# Swapping side chains on a nanobody against a host attachment protein

The target is a host attachment protein from Chloroflexota, possibly a single domain of it.

Target sequence: MTNNIGLWIDRKKAILVIQGKQGEEIQKIESGVERRIADRGTSHARSRYSAEHQQGDDQLDKKFTEQLNKFYDKVIAQLRRTEAVLIFGPGEAKSELEKRIAHGKVKVQIVGVETADKMTERQIATKVRNHFNKSIH

Starting nanobody, numbered sequentially along the chain: QVQLVESGGGLVQPGRSLRLSCAASGYTIKNYSSAWYRQAPGKQRELVASITHGGSTNYADSVKGRFTISRDNGKNTVYLQMNSLKPEDTAVYYCNVGYPRYWGQGTQVTVSS

This is the structural model for those sequences.
Amino acid sequence: MTNNIGLWIDRKKAILVIQGKQGEEIQKIESGVERRIADRGTSHARSRYSAEHQQGDDQLDKKFTEQLNKFYDKVIAQLRRTEAVLIFGPGEAKSELEKRIAHGKVKVQIVGVETADKMTERQIATKVRNHFNKSIH
Amino acid sequence: QVQLVESGGGLVQPGRSLRLSCAASGYTIKNYSSAWYRQAPGKQRELVASITHGGSTNYADSVKGRFTISRDNGKNTVYLQMNSLKPEDTAVYYCNVGYPRYWGQGTQVTVSS
Repeated sequence: MTNNIGLWIDRKKAILVIQGKQGEEIQKIESGVERRIADRGTSHARSRYSAEHQQGDDQLDKKFTEQLNKFYDKVIAQLRRTEAVLIFGPGEAKSELEKRIAHGKVKVQIVGVETADKMTERQIATKVRNHFNKSIH
Repeated sequence: QVQLVESGGGLVQPGRSLRLSCAASGYTIKNYSSAWYRQAPGKQRELVASITHGGSTNYADSVKGRFTISRDNGKNTVYLQMNSLKPEDTAVYYCNVGYPRYWGQGTQVTVSS
């Protein structure tokens, strides 16, 4: 069964509006990723002369990236039966997701990548509906 | 009002080239995928080439190595360079932006001896 999906995404969550034969469905996927890197950055002043903290920071950055990639892979799993996806959101997650889709095995057409600030679920659903339910010649 | 206007079609001999243009107005193409589709008489419309917002391209197997999609965001225009044309490329070619949303009216390409 082939669906179209529009999704709002940041690094904390994705809100997917799935447009299929049986109607519209909204799914939320939480990343589970905390802003510990930002919190670590605000705390770094106490660790001024430790080379071991620099090595630990590299490992935490790799863990953060791995956690984000696991989150993006959860989103991509929802695209396996998807013809077209519209991606929008306020920050870097939309571009990061786009790149991961392009390097993956899922064949989905990314029809747009737009900057959008925070939106209610209703606003997200309306945007997705308007995009996929109106062919304009 | 949003309009997509295709141009550059025509009648050409096999082996020749054409360049199709699709000028968009009322809508900024920069954030969306752009694509060319074609439809031959009695056949279904098929994807020929697409280009994502980030510039990644995809092509139908029948046109790989011969056709190149590109765009100019400053001119809000999408192009299809069609080289080494064959009779089987004969079709009406349609510009699309933001699949499935905006479509042009089509331009005829005929490849015949």

Every structure and binding outcome here is a prediction model's presumably reasonable guess, and none has been measured.

## Candidate 1: P100H

Swapping Pro100 in the binder's CDR3 for histidine puts the design far behind in the prediction. Each comparison is with the reference, the best design so far, here the starting nanobody.

Pro100 rests against target Phe132, and its backbone hydrogen-bonds to target Ser135. With histidine, the model cannot place the binder reliably. Proline restricts backbone rotation, so losing it may loosen the loop.

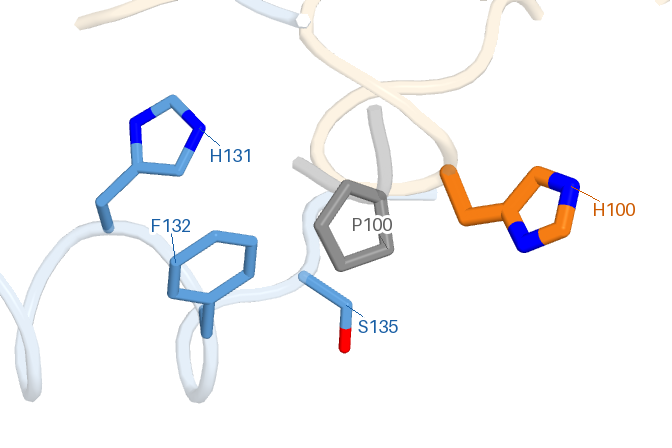
P100H near target His131, Phe132 and Ser135, with the old side chain gray, the new one orange and target residues blue. Throughout, dashed lines are the polar contacts of just the one model drawn; some don't hold up in repeat predictions, and the text doesn't count them.

## Candidate 2: Y99P

Proline in place of CDR3 Tyr99 makes the nanobody less likely to bind, by the model. The tyrosine lies against target Glu83, Ala84, Gln109 and Val111, hydrogen-bonding to Glu83 and, through its backbone, to target His131. The variant has no dependable pose. Proline probably covers too little of this surface, and it has neither a hydroxyl nor a backbone NH.

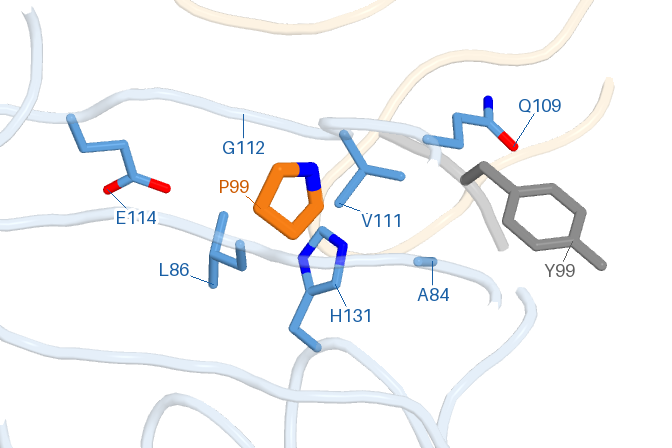
Y99P laid onto the reference pose, near target Ala84, Gln109, Val111 and His131.

## Candidate 3: Y32E

With glutamate replacing Tyr32 in CDR1, the design comes out far ahead in the prediction and becomes the reference.

Tyr32 lies against target Gly112 and Glu114 and hydrogen-bonds to the latter, whereas Glu32 makes no lasting target contact. The nanobody shifts. Binder Asn31 and Ser33 lose their backbone pairing with target Val113 and Val111, and binder His53 loses its hydrogen bond to target Glu98. In exchange, binder Ala35 meets target Gln109, while framework Tyr37 hydrogen-bonds to that glutamine and leans on target Glu83.

The benefit therefore seems indirect: the swap may let the binder settle into an arrangement that makes better use of its framework.

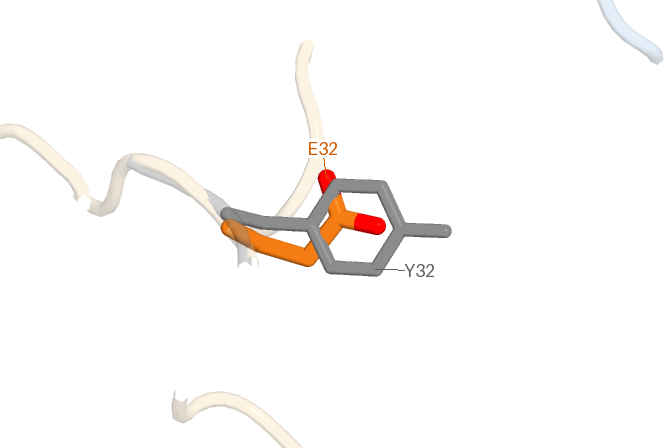
Y32E with the old binder laid onto the new pose and no target residue close enough to draw.

## Candidate 4: Y99F

Changing binder Tyr99 to phenylalanine leaves the design much less likely to bind, by the model. In the new reference, Tyr99 hydrogen-bonds to target Asn4 and Glu83 and nestles among them and target Ala84, Gln109, Val111 and Phe132.

Phenylalanine keeps much of the packing but loses the hydrogen bonds and the contact with Asn4 and Phe132. The pose moves, separating binder Tyr37 and the salt-bridging binder Arg45 from target Glu83, and binder Tyr102 from target His137. The tyrosine hydroxyl appears to help position the wider interface.

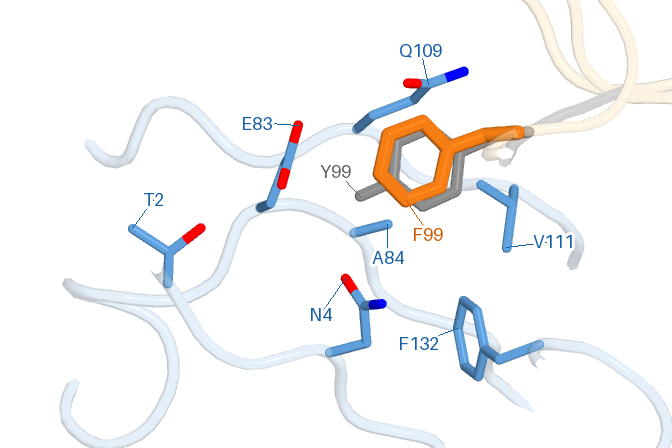
Y99F among target Asn4, Glu83, Ala84, Gln109, Val111 and Phe132.

## Candidate 5: Y102K

Lysine at the binder's CDR3 position 102 falls far behind tyrosine in the prediction. Tyr102 sits against His137, the target's terminal residue, and the lysine variant cannot be placed with confidence. A flat ring plausibly suits a histidine neighbour better than a flexible, positively charged chain does.

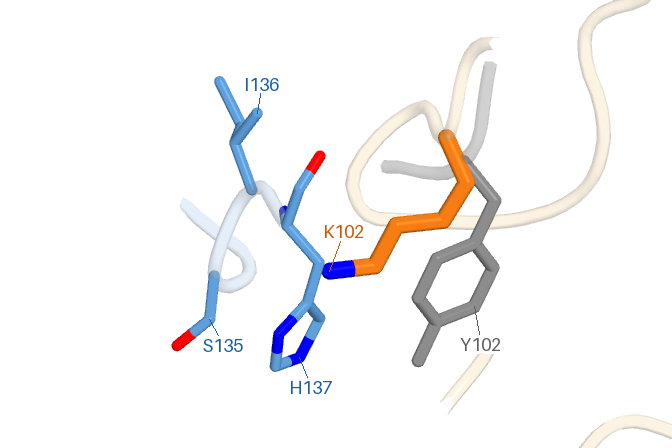
Y102K laid onto the reference pose, beside target Ser135, Ile136 and His137.

## Candidate 6: P100V

The model finds the nanobody much less likely to bind when its Pro100 becomes valine. In this reference the proline only grazes target His131, Phe132 and Ile136, yet valine leaves the pose unresolved. Such light contacts do not explain the loss. Since valine is also small and nonpolar, proline's effect on loop shape is the likelier cause.

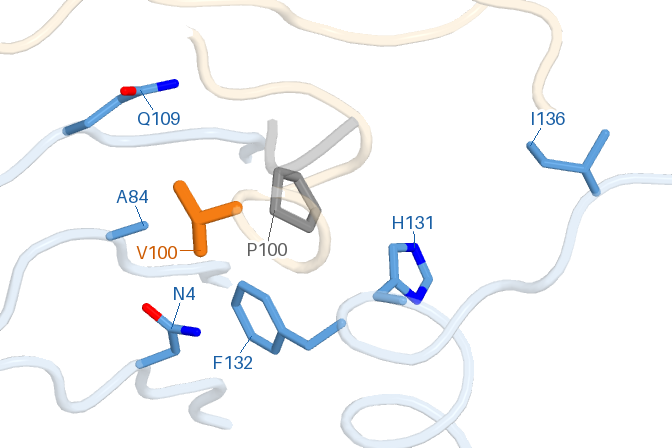
P100V with nearby target residues, including His131, Phe132 and Ile136.

## Candidate 7: Y99W

Tryptophan in place of binder Tyr99 comes out far behind in the prediction. It touches the same target residues as tyrosine, but without the hydrogen bonds to Asn4 and Glu83. Binder Tyr37, Arg101 and Tyr102 also lose their packing against target Glu83, Lys134 and His137, respectively. As with phenylalanine, aromatic bulk seems insufficient without a well-placed polar tip.

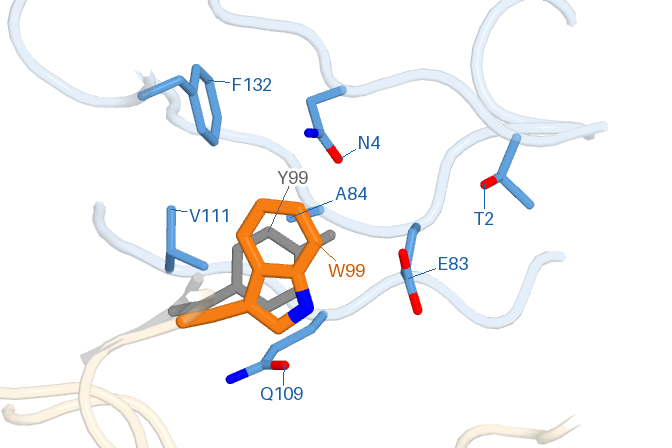
Y99W surrounded by target Asn4, Glu83, Ala84, Gln109, Val111 and Phe132.

## Candidate 8: P100W

Replacing binder Pro100 with tryptophan makes binding far less likely, by the model. The proline's slight contact might suggest room for a larger group, but no reliable complex emerges. Histidine, valine and tryptophan differ widely and share an outcome, which points again to proline's backbone constraint.

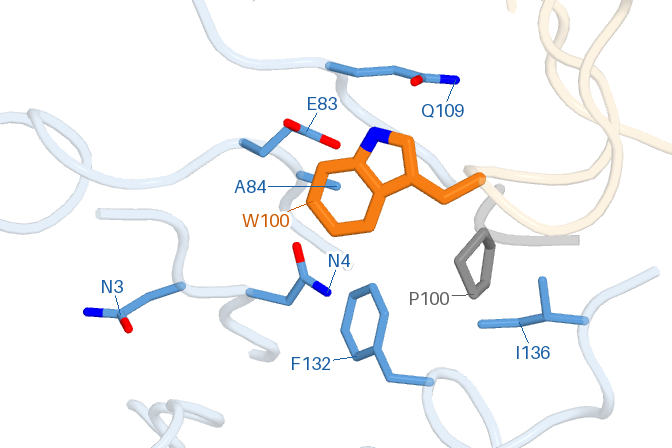
P100W laid onto the reference pose, near target Asn4, Glu83, Phe132 and Ile136.

## Candidate 9: Y99D

The design drops far behind in the prediction when binder Tyr99 becomes aspartate. The model no longer settles on a pose. Aspartate can accept hydrogen bonds, but it is probably too short to fill the tyrosine's site, and its negative charge may repel target Glu83.

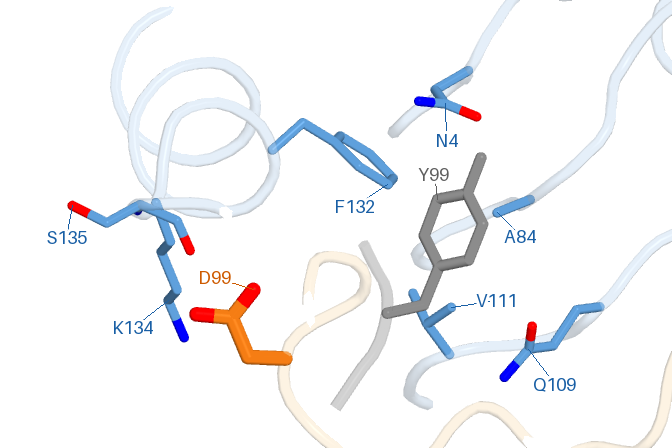
Y99D laid onto the reference pose, near target Asn4, Ala84, Gln109, Val111 and Phe132.

## Candidate 10: S56T

Threonine in place of CDR2 Ser56 makes the design more likely to bind, by the model. The reference now carries both Y32E and S56T.

Serine hydrogen-bonds to Glu98 on a target helix. Threonine keeps that bond and also presses against the glutamate, while binder Tyr99 regains its backbone hydrogen bond to target His131. The extra methyl group probably improves the fit while leaving the hydroxyl in place.

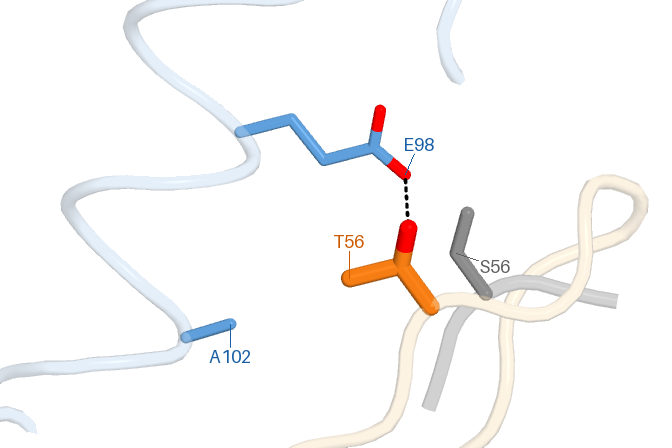
S56T beside target Glu98 and Ala102.

## Candidate 11: Y99F

On the updated reference, swapping binder Tyr99 for phenylalanine again lands far behind in the prediction. Tyr99 now hydrogen-bonds to target Asn4, Glu83 and, by its backbone, His131. The variant has no trustworthy pose, so the CDR2 gain apparently cannot offset the missing hydroxyl.

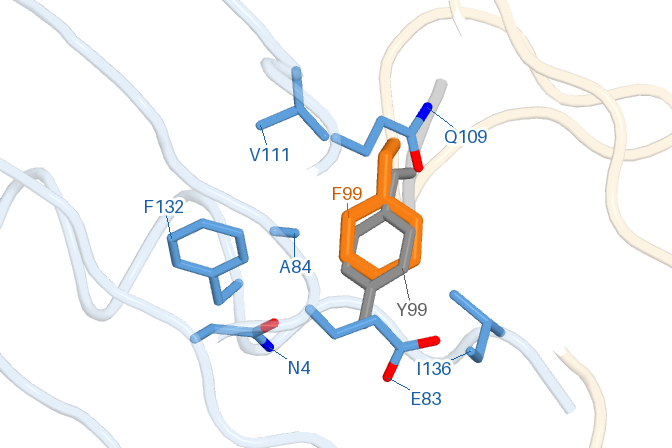
Y99F near target Asn4, Glu83, Gln109, Phe132 and Ile136.

## Candidate 12: N96Q

Lengthening CDR3 Asn96 to glutamine leaves the nanobody much less likely to bind, by the model. Asn96 hydrogen-bonds to Gln109 on a target strand, and with glutamine the binder's placement becomes uncertain. The amide group is the same, so the extra methylene may push it out of position or crowd its neighbours.

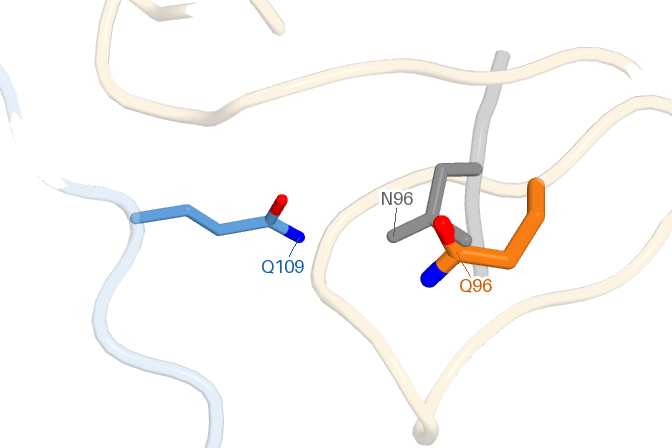
N96Q next to target Gln109.

## Candidate 13: N58R

Arginine replacing Asn58 in CDR2 comes out far behind in the prediction. Asn58 hydrogen-bonds to the backbone of target Val108. Arginine reaches the backbones of target Ile101, Val106 and Val108 and lies against target Ile101, Ala102 and Ile110.

Elsewhere, however, binder Ser33 and Asn96 lose hydrogen bonds to target Ile110 and Gln109, and binder Thr56 loses its packing with target Glu98. A residue can gain contacts locally while apparently disturbing the overall fit.

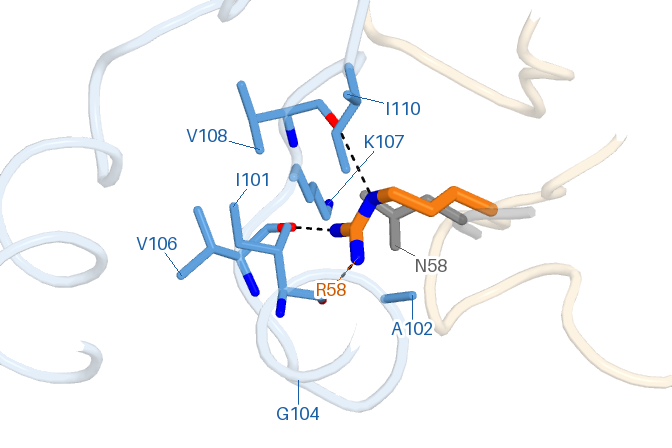
N58R among target Ile101, Ala102, Val106, Val108 and Ile110.

## Candidate 14: N58Y

With tyrosine replacing binder Asn58, the design is about level in the prediction, and the reference stands. Tyr58 trades the bond to target Val108 for one to target Glu98, and rests against target Glu98, Ala102 and Ile110.

The pose shifts: binder Thr52 gains contact with target Val111 and Gly112, and binder His53 pairs with the Val111 backbone. Meanwhile binder Ser33 loses its bonds to the target backbone, and binder Ala35 leaves target Gln109. Gains and losses seem to cancel, so size alone is unlikely to explain the arginine result.

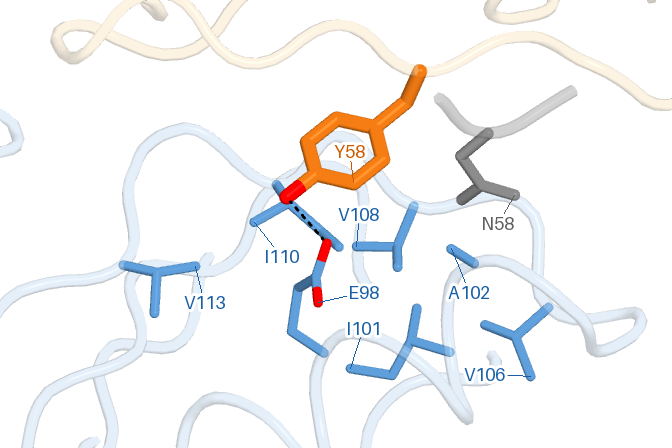
N58Y near target Glu98, Ala102, Val108 and Ile110.

## Candidate 15: S50F

By the model, the nanobody is less likely to bind with phenylalanine replacing CDR2 Ser50. Serine touches target Gln109, and the ring extends to target Ile110 as well. But binder Asn58 switches its hydrogen bond from target Val108 to Ala102, and binder Tyr99 and Tyr102 lose contact with target Gln109 and His137. The added bulk may nudge these neighbours out of place.

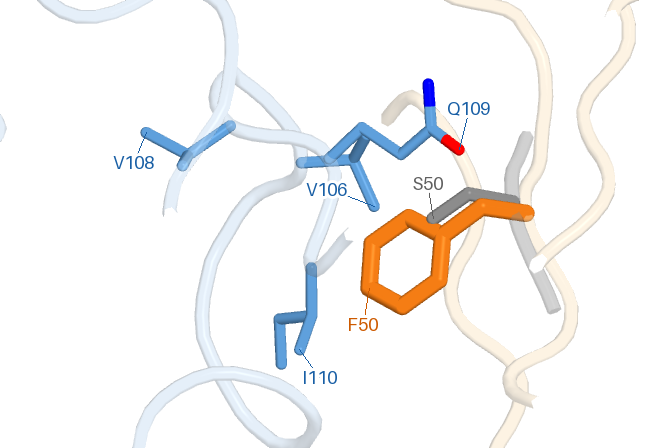
S50F beside target Val106, Val108, Gln109 and Ile110.

## Candidate 16: A35Q

Glutamine in place of CDR1 Ala35 sends the design far behind in the prediction. Alanine fits against target Gln109, whereas the variant yields no convincing pose. There is probably little room for a longer side chain where several binder residues already surround Gln109.

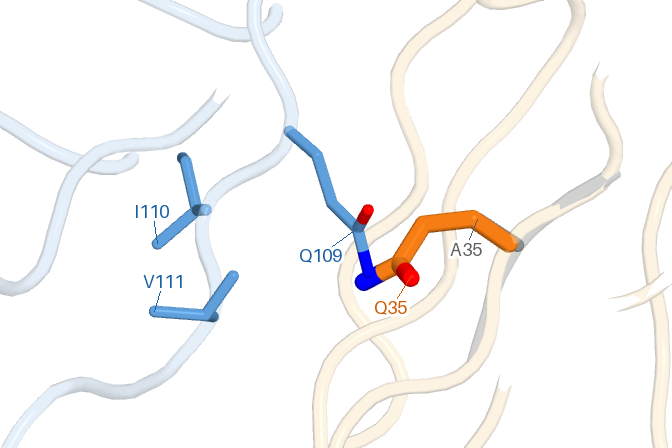
A35Q laid onto the reference pose, near target Gln109, Ile110 and Val111.

## The design carrying Y32E and S56T

The best design overall is candidate 10, which combines Y32E and S56T. It comes out far ahead of the starting nanobody in the prediction, although the model is only moderately confident of its interface.

Final sequence: QVQLVESGGGLVQPGRSLRLSCAASGYTIKNESSAWYRQAPGKQRELVASITHGGTTNYADSVKGRFTISRDNGKNTVYLQMNSLKPEDTAVYYCNVGYPRYWGQGTQVTVSS

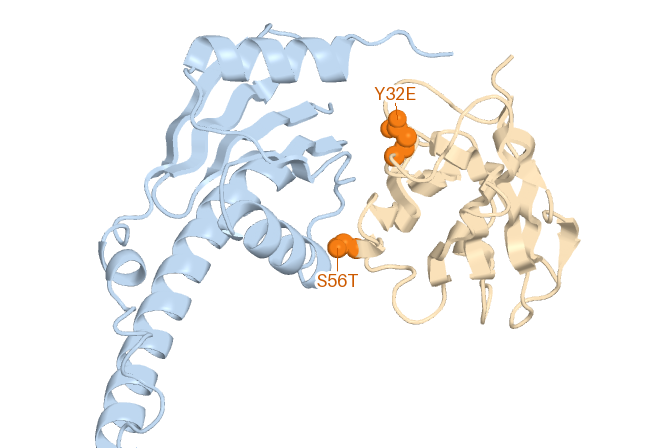
The whole final complex, with the target pale blue, the binder pale orange and the side chains changed by Y32E and S56T as orange spheres.

## What this target wants from a binder

The predictions favor a binder that covers the target strand from Gln109 to Val111 and the neighbouring Glu83. Binder Ala35, Tyr37, Leu47, Ser50 and Asn96 surround target Gln109, and binder Ser33 hydrogen-bonds to the strand's backbone. Framework Arg45 and Glu46 add salt bridges to target Glu83 and Lys107, though neither was varied.

In CDR3, the model prefers Tyr99 for its ring and hydroxyl together, Pro100 probably for loop shape, and Tyr102 against target His137. In CDR2, it favors threonine at 56 beside target Glu98, and accepts asparagine or tyrosine at 58. In CDR1, glutamate at 32 is preferred to tyrosine, apparently through the overall pose.

The predictions argue against replacing binder Tyr99 or Pro100, enlarging binder positions 35, 50 or 96, and placing arginine at 58 or lysine at 102. Extra contacts at one position are best judged by what they cost across the rest of the interface.